The target is a bacterial protein containing a polymerase beta nucleotidyltransferase domain, and the starting binder is a nanobody.

Target sequence: MKPVLKAYLFGSFARGQANDQSDIDILVELDYSQKIGLGFVQMQLDLEKILKTKVDLVSYDSLSKYIKPHVDSEKQLIYARQIG

Starting nanobody: QVQLVESGGGLVQAGGSLRLSCAASGSILTPLAPGWYRQAPGKQRELVATIRLGGITNYADSVKGRFTISRDNAKNTVYLQMNSLKPEDTAVYYCRHDYIAGFGAEAYWGQGTQVTVSS

Co-folded model of the target and the binder:
């Protein structure tokens, strides 16, 4: 099961403006043809363990239309699901 | 599939330097917390260095001040600069990348590159 289509870094880490108190902002595009369930919450917890930093995990569909252009302008791709 | 290709190992005299490279192929993915590990004969594999997303580094005490980990995300490559090498640094060095996969992470390992430091 691979419900994440793409993941991006955004926010202060993507802008190079992070400090030791910054959360890591990660944006995900989800494949809703697959069961999401509690997997989203577990992913955030797993990422926090790997990165040893608080992670703010955000789905692309949850962004307001006022925020999307700003996020799109700074986001950096960190994962894309493989085709094949 | 992601494949990790290590290079830069070899034989060097004590006090010398080597630069290891770990290039990832088969994907444009950025690893979350890539790192270098080593295993000497008869010993367990141990962490040498990691560089987490955002550039945050961590080193084993035995290599601090001598080794530097860095990453070039555009080339999908992680480096380990090893200076002031000692015979006790002799080991097979492995790179490890982990990536987002589904709602989790998958780890990939290179096949290892031998570093031998002669006295």
């Amino acid at each position: 099961m691979k419900p994440v289509l793409k993941a991006y870094l955004f926010g202060s880490f993507a802008r190079g403006q992070a400090n030791d108190q910054s959360d890591i902002d990660i944006l995900v595009e989800l494949d809703y043809s697959q069961k999401i369930g509690l997997g989203f919450v577990q992913m955030q917890l797993d990422l926090e363990k790997i990165l040893k930093t608080k992670v703010d995990l955000v789905s692309y569909d949850s962004l307001s239309k006022y925020i999307k252009p700003h996020v799109d302008s700074e986001k950096q791709l960190i994962y894309a699901r493989q085709i094949g | 599939q992601v494949q990790l290709v290590e290079s830069g190992g070899g034989l060097v005299q004590a006090g010398g330097s080597l630069r290891l490279s770990c290039a990832a192929s088969g994907s444009i993915l950025t690893p979350l917390a890539p790192g270098w590990y080593r295993q000497a004969p008869g010993k367990q594999r141990e962490l040498v260095a990691t560089i987490r997303l955002g550039g945050i580094t961590n080193y084993a005490d035995s290599v601090k001040g001598r080794f530097t980990i860095s990453r070039d995300n555009a080339k999908n490559t992680v480096y380990l600069q090893m200076n002031s090498l000692k015979p006790e640094d002799t080991a097979v060095y492995y790179c490890r990348h982990d990536y987002i996969a589904g709602f989790g992470a998958e780890a990939y390992w290179g096949q290892g590159t031998q570093v031998t430091v002669s006295s």

Every structure here is predicted, and every verdict on binding is computed from those structures rather than measured. Residues are numbered sequentially along each chain, not by an antibody scheme.

In the nanobody's CDR1, Leu29 rests on target Tyr79 and Ala80, Thr30 makes a backbone hydrogen bond with Ile78 of the same strand, and Leu32 meets the target's helical Leu47 and Ile50. In CDR2, Arg52 hydrogen-bonds to the backbone of target Leu51, while Leu53 touches target Leu51 and Ile78. In CDR3, Ile100 contacts target Met43, Leu47 and Tyr79, and Phe103 lies against a patch including target Val4 and Phe40.

All mutations are in the nanobody. Each candidate is compared with the parent, the best design so far.

Problem: Is p.Leu29Phe + p.Thr30Glu + p.Leu32Pro + p.Ile56Phe tolerated without loss of predicted affinity?

Solution: No, predicted affinity drops, and the parent stays. The candidate has no reliable pose, so its contacts cannot be read. Three mutations alter CDR1 residues that hold the target's strand and helix, and proline could distort that loop, but none can be blamed individually.

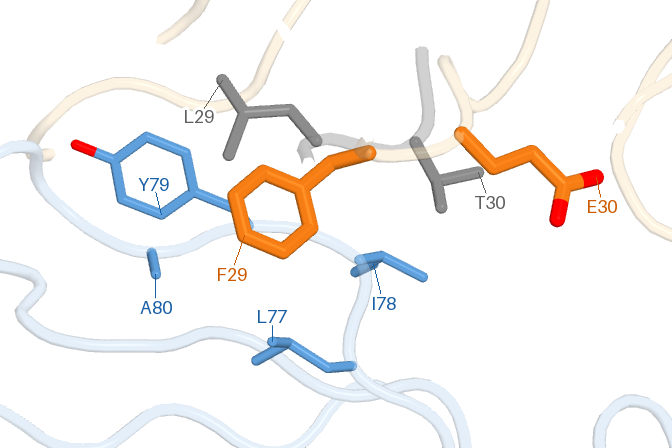
Close-up of p.Leu29Phe + p.Thr30Glu beside target Leu77 to Ala80, with old side chains gray, new ones orange and target residues blue. Throughout, dashed lines are the polar contacts of just the one model drawn; the description keeps to bonds found in a majority of the models.

Problem: Does p.Ile100Leu + p.Gly102Val make the nanobody bind better in the model?

Solution: Yes, predicted binding goes up sharply, and this becomes the parent. The pose shifts. Leu100 keeps isoleucine's contacts with target Leu47 and Tyr79, gives up Met43, and adds Met1, Ile50 and Ile78. Where glycine only brushed the target, Val102 leans on Tyr79 and forms a backbone hydrogen bond with Met1.

The nanobody's Thr30 moves its backbone bond from target Ile78 to Leu77, and its Leu32 loses target Ile50. Leucine's more distant branch may fit better between helix and strand, though the two mutations share the credit.

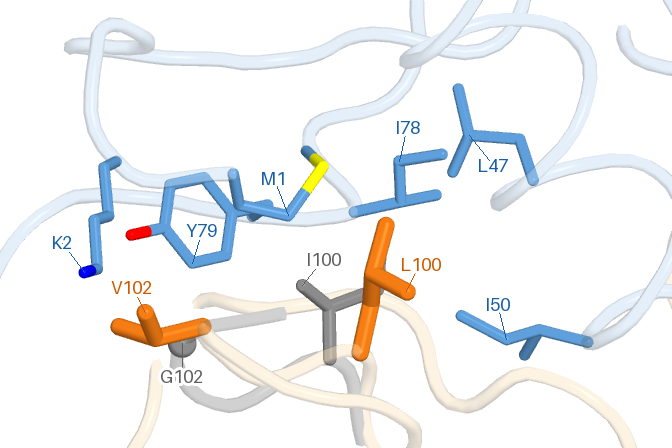
Close-up of p.Ile100Leu + p.Gly102Val among target Met1, Leu47, Ile50, Ile78 and Tyr79, with the old binder laid onto the new pose.

Problem: Determine whether predicted binding rises after p.Leu29Val + p.Thr30Ile.

Solution: No, it stays about flat, so the parent is kept. Val29 covers target Leu77, Ile78 and Tyr79, just as leucine does. Ile30 keeps the backbone bond to target Leu77 and trades threonine's additional hydrogen bond for packing against Gln76 and Ile78. The exchange may roughly cancel out.

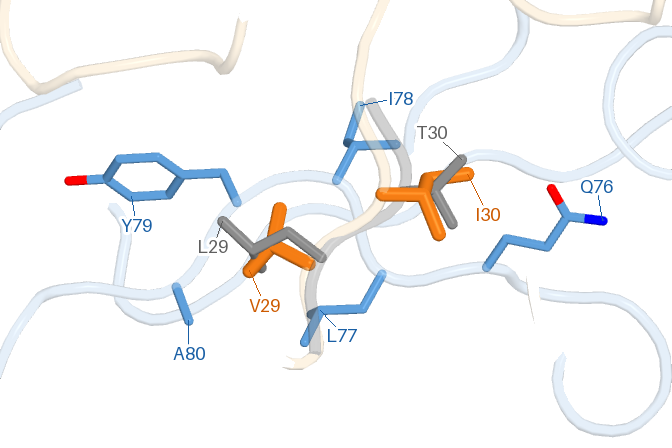
Close-up of p.Leu29Val + p.Thr30Ile along target Gln76 to Ala80.

Problem: Is predicted binding lost with p.Leu29Met + p.Thr30Asn + p.Leu53Pro + p.Leu100Glu?

Solution: Yes, it declines steeply, and the parent stands. In a different pose, Met29 and Asn30 only skim the target's strand, without the backbone bond, and Pro53 meets target Phe13 where leucine meets Leu9. Glu100 exchanges leucine's broad packing for a faint touch on target Ile78 and Tyr79. A charge probably suits this oily site poorly, although it is one of four changes.

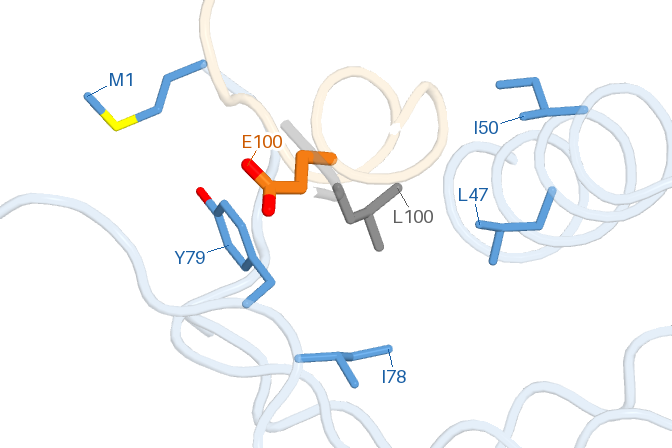
Close-up of p.Leu100Glu with target Met1, Leu47, Ile50, Ile78 and Tyr79.

Problem: Does p.Leu29Val + p.Thr30Ile + p.Leu32Phe + p.Gly55Asp give better predicted affinity than the parent has?

Solution: Yes, predicted affinity is better, and all four mutations are carried forward. Val29 and Ile30 sit as they do when tried as a pair, which is neutral, so the gain probably involves the other two. Leu32 reaches only target Leu51, whereas the larger Phe32 spans Ile50 as well. Position 55 has no stable contact either way, making the aromatic ring the likelier, though unproven, contributor.

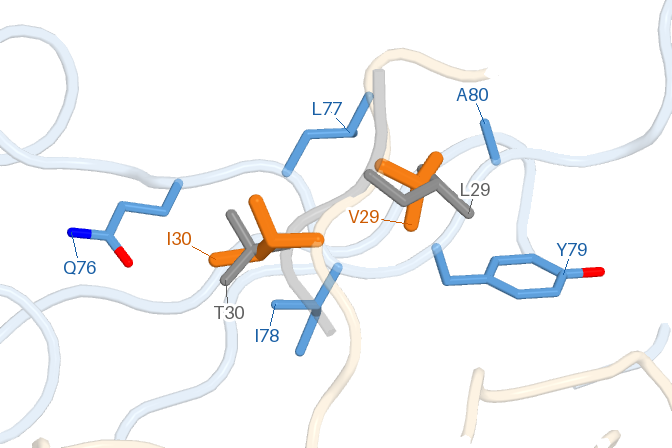
Close-up of p.Leu29Val + p.Thr30Ile against the target stretch from Gln76 to Ala80.

Problem: Is p.Phe32Ile + p.Ala101Asn tolerated with predicted affinity intact?

Solution: No, much of the predicted affinity is lost, and the parent remains. Ile32 holds target Leu51 but lets go of Ile50, suggesting that hydrophobicity without reach is insufficient. Asn101, like alanine, grazes target Met1 and Tyr79. The neighbouring Val102 also loses its backbone bond to target Met1, so either loop could be responsible.

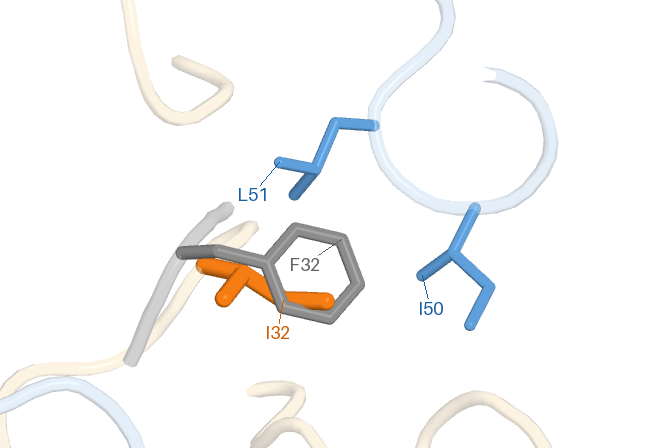
Close-up of p.Phe32Ile beside target Ile50 and Leu51.

Problem: Does p.Ala33Glu + p.Pro34Ala make the nanobody a better binder in the prediction?

Solution: Yes, predicted binding goes up, and this is the new parent. Neither position touches the target steadily before or after, so contacts do not explain the gain. Removing proline might let CDR1 settle more comfortably, but that is conjecture.

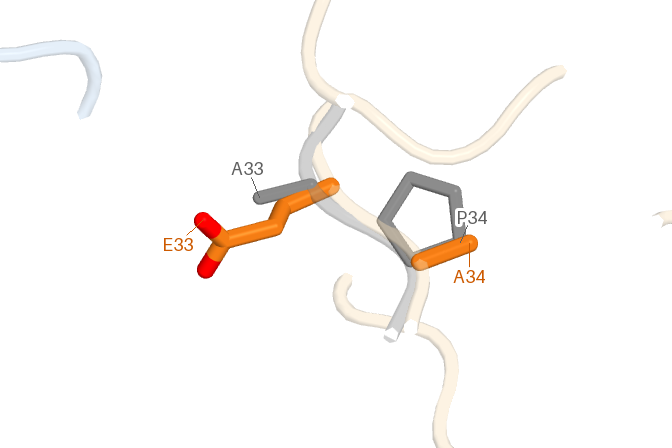
Close-up of p.Ala33Glu + p.Pro34Ala, with no target residue near enough to be drawn.

Problem: Determine whether modelled binding rises after p.Ile28Leu + p.Gly104Asp.

Solution: No, it falls, and the parent is retained. Ile28 sits against target Leu77, which Leu28 hardly reaches, so side-chain shape may matter here. Position 104 only brushes target Ile50 as either residue, though aspartate adds charge near a hydrophobic side chain and restricts the backbone.

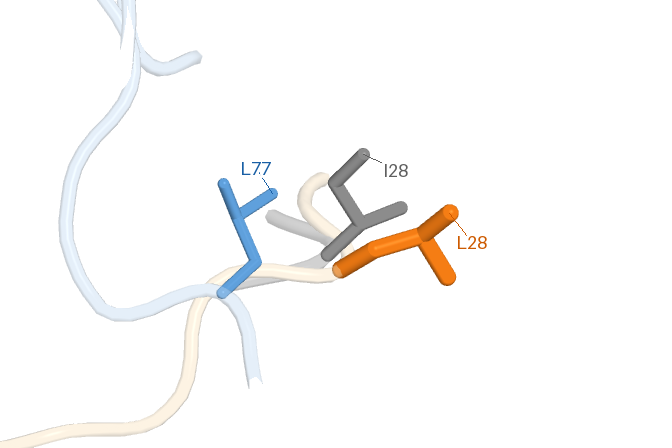
Close-up of p.Ile28Leu beside target Leu77.

Problem: Is binding predicted to be lost with p.Ile30Tyr + p.Arg52Met + p.Ile56Trp + p.Val102Tyr?

Solution: Yes, it declines severely in the model, leaving the parent in place. No dependable pose emerges. In the parent, Ile30 and Val102 make backbone bonds to target Leu77 and Met1, Ile56 rests on target Phe13, and Arg52 makes little contact. Three large rings may crowd these close approaches.

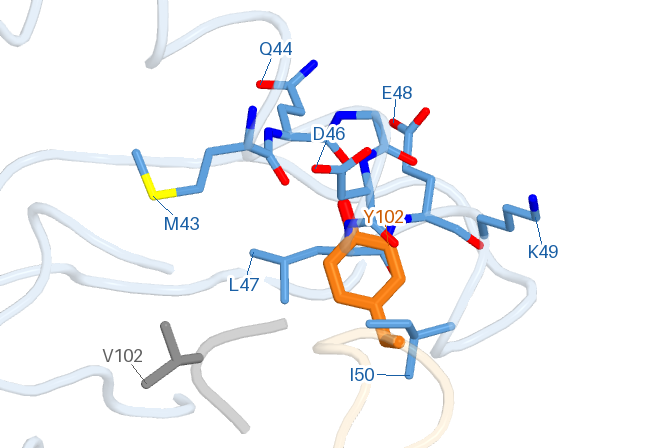
Close-up of p.Val102Tyr near target Met43 to Ile50, with the candidate laid onto the parent's pose.

Problem: Does p.Ile28Val + p.Ile30Leu + p.Gly54Asp + p.Gly104Tyr give better predicted affinity than the parent?

Solution: No, predicted affinity is far poorer, and the parent stays. The pose is too uncertain to supply contacts. Both isoleucines lie along the target's strand in the parent, while Gly54 skims target Phe13 and Gly16, and Gly104 skims Ile50. Those glycines may leave little room for side chains, but the cause is unresolved.

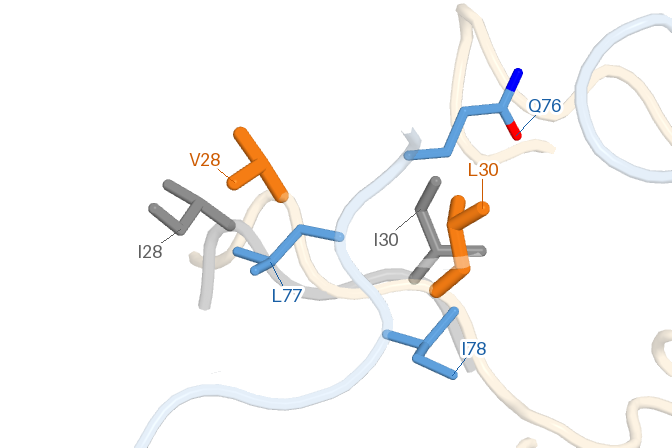
Close-up of p.Ile30Leu + p.Ile28Val beside target Gln76, Leu77 and Ile78.

Problem: Is p.Arg52His + p.Gly104Glu tolerated without a cost in computed affinity?

Solution: No, the computed loss is large, so the parent is kept. Arg52 only grazes target Leu51 and Thr53, and histidine makes no lasting contact. Glu104 remains at the fringe of target Ile50. Such small contact changes do not account for the result.

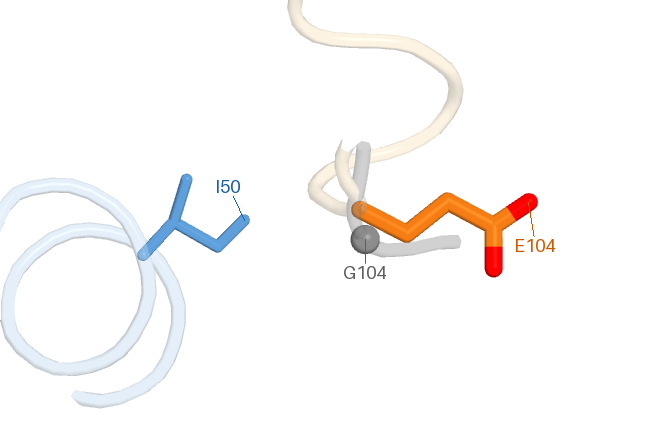
Close-up of p.Gly104Glu beside target Ile50.

Problem: Does p.Ile28Leu + p.Gly54Ser + p.Ile56Leu + p.Leu100Gly improve predicted binding?

Solution: No, it is predicted to bind far worse, and the parent stands. Gly100 gives up all of leucine's packing against target Leu47, Ile50, Ile78 and Tyr79, and the pose shifts. Leu28 slips from target Leu77, Leu56 moves from target Phe13 to Lys52, and Ser54 gains a hydrogen bond to the backbone of target Leu51. That bond apparently cannot offset the lost hydrophobic contacts.

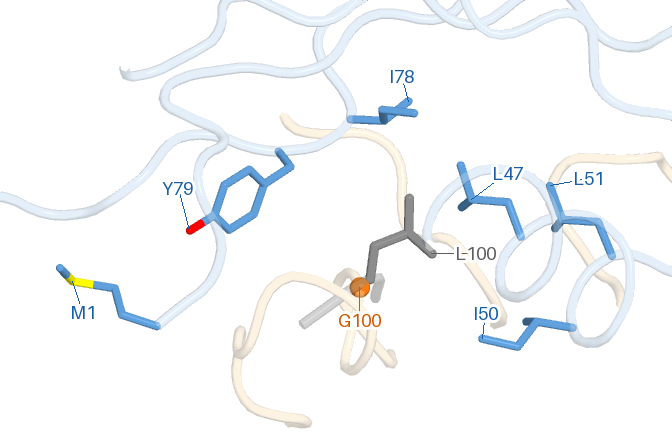
Close-up of p.Leu100Gly among target Leu47, Ile50, Leu51, Ile78 and Tyr79.

Problem: Determine whether computed binding rises after p.Ile28Val + p.Phe32Gln.

Solution: No, it falls a long way, and the parent remains. The shorter Val28 scarcely reaches target Leu77, and polar Gln32 keeps target Leu51 but loses Ile50. Both remove hydrophobic cover, echoing the earlier Leu28 and Ile32, though their effects cannot be separated.

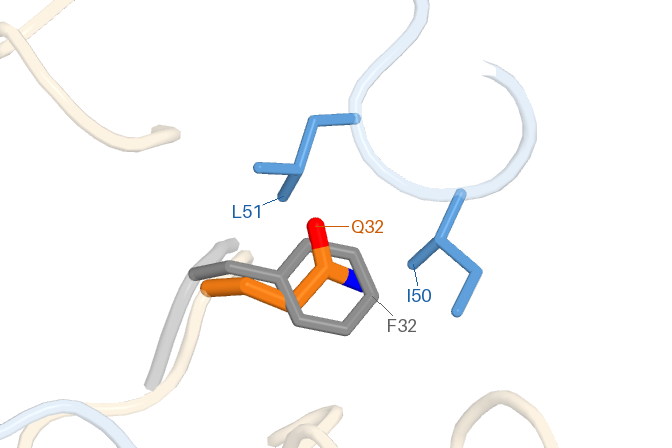
Close-up of p.Phe32Gln beside target Ile50 and Leu51.

Problem: Is modelled binding lost with p.Ile28Phe + p.Ile30Thr + p.Leu100Ala + p.Gly104Arg?

Solution: Yes, it declines heavily, and the parent is retained. No trustworthy pose is found. The mutations alter two residues on the target's strand, shorten the leucine bridging strand and helix, and put a long, charged side chain near target Ile50. Any of these could contribute.

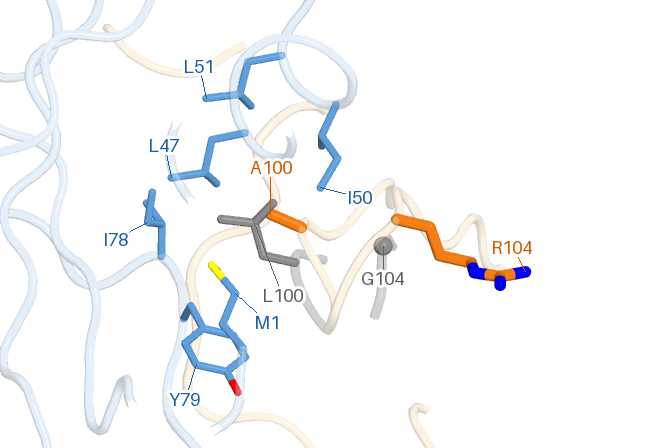
Close-up of p.Leu100Ala + p.Gly104Arg with target Leu47, Ile50, Leu51, Ile78 and Tyr79.

Problem: Does p.Leu100Ala + p.Val102Thr give this nanobody better predicted affinity than the parent?

Solution: No, predicted affinity is much poorer, so the parent stays. Ala100 retains target Tyr79 but loses Leu47, Ile50 and Ile78. Thr102 preserves the backbone bond to target Met1, and adds contact with Lys2 and a hydrogen bond to Tyr79. Since position 102 gains contacts, the missing leucine is the likelier cause.

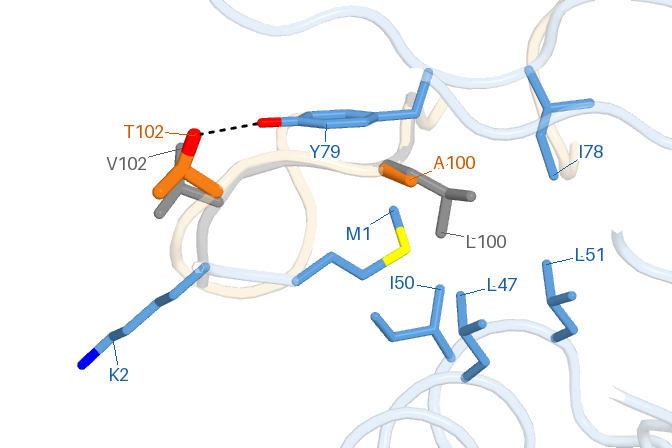
Close-up of p.Leu100Ala + p.Val102Thr among target Met1, Lys2, Leu47, Ile50, Ile78 and Tyr79.

Problem: Is p.Val29Thr + p.Ile30Val + p.Leu53Pro + p.Ala105Thr tolerated without loss of modelled affinity?

Solution: No, modelled affinity drops greatly, and the parent is kept. Thr29 and Pro53 keep their predecessors' partners, Val30 keeps its backbone bond but loses target Gln76, and Thr105 presses on target Ile50, which alanine only skims. The contacts explain little. A hydroxyl against the hydrophobic strand, or proline straining CDR2, might be costly.

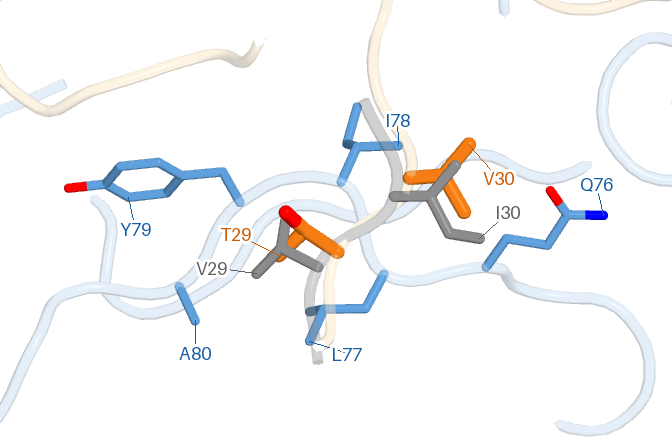
Close-up of p.Val29Thr + p.Ile30Val along target Gln76 to Ala80.

Problem: Does p.Ile30Leu + p.Gly54Ser + p.Gly104Asp + p.Ala105Ser make predicted binding stronger?

Solution: No, predicted binding is much weaker, and the parent stands. Leu30 keeps isoleucine's contacts, Asp104 still grazes target Ile50, and Ser105 loses that touch. Ser54 now presses on target Phe13 and Thr53, while the nanobody's Ile56 loses target Phe13 and its Val29 loses target Tyr79. Its Arg52 also approaches target Lys52, bringing positive charges together. Serine may be displacing CDR2, but it is not tested alone.

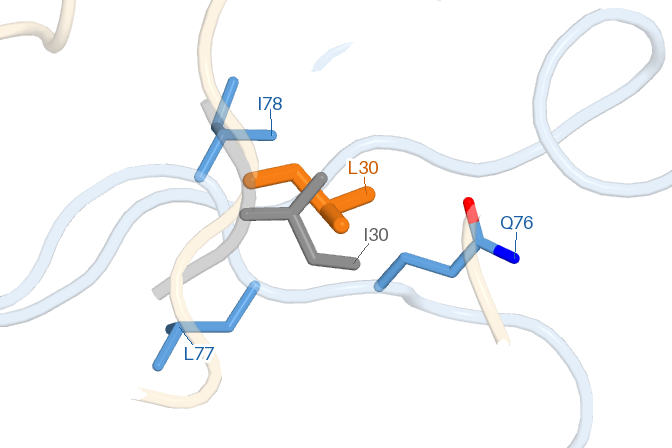
Close-up of p.Ile30Leu beside target Gln76, Leu77 and Ile78.

The best design overall therefore carries p.Leu29Val + p.Thr30Ile + p.Leu32Phe + p.Ala33Glu + p.Pro34Ala + p.Gly55Asp + p.Ile100Leu + p.Gly102Val. It has a confidently modelled interface and is predicted to bind far better than the starting nanobody.

Final sequence: QVQLVESGGGLVQAGGSLRLSCAASGSIVIPFEAGWYRQAPGKQRELVATIRLGDITNYADSVKGRFTISRDNAKNTVYLQMNSLKPEDTAVYYCRHDYLAVFGAEAYWGQGTQVTVSS

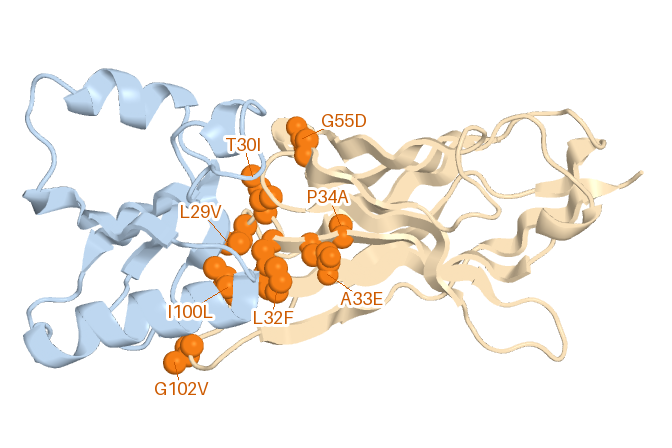
The whole final complex, with the target pale blue, the nanobody pale orange and the side chains that differ from the start as orange spheres.

The predictions favor hydrophobic cover across the target's helix and strand, supported by backbone hydrogen bonds. On the nanobody, that means leucine at 100 to bridge target Leu47, Ile50, Ile78 and Tyr79, and phenylalanine at 32 to span target Ile50 and Leu51. Isoleucine at 28 and valine or leucine at 29 cover the strand. Isoleucine or threonine at 30 bonds through its backbone to target Leu77, as Val102 does to target Met1. The nanobody's Leu53 and Ile56 add nonpolar contacts with target Leu9 and Phe13, and its Glu33 and Ala34 help as a pair without steady contact.

The predictions disfavor small or charged residues at 100, smaller or polar ones at 32, proline at 53, replacing the glycines at 54 and 104, and adding several bulky rings at once. These warnings all come from combined mutations, so they are firmest at 100 and 32, where lost packing repeatedly accompanies weaker predicted binding.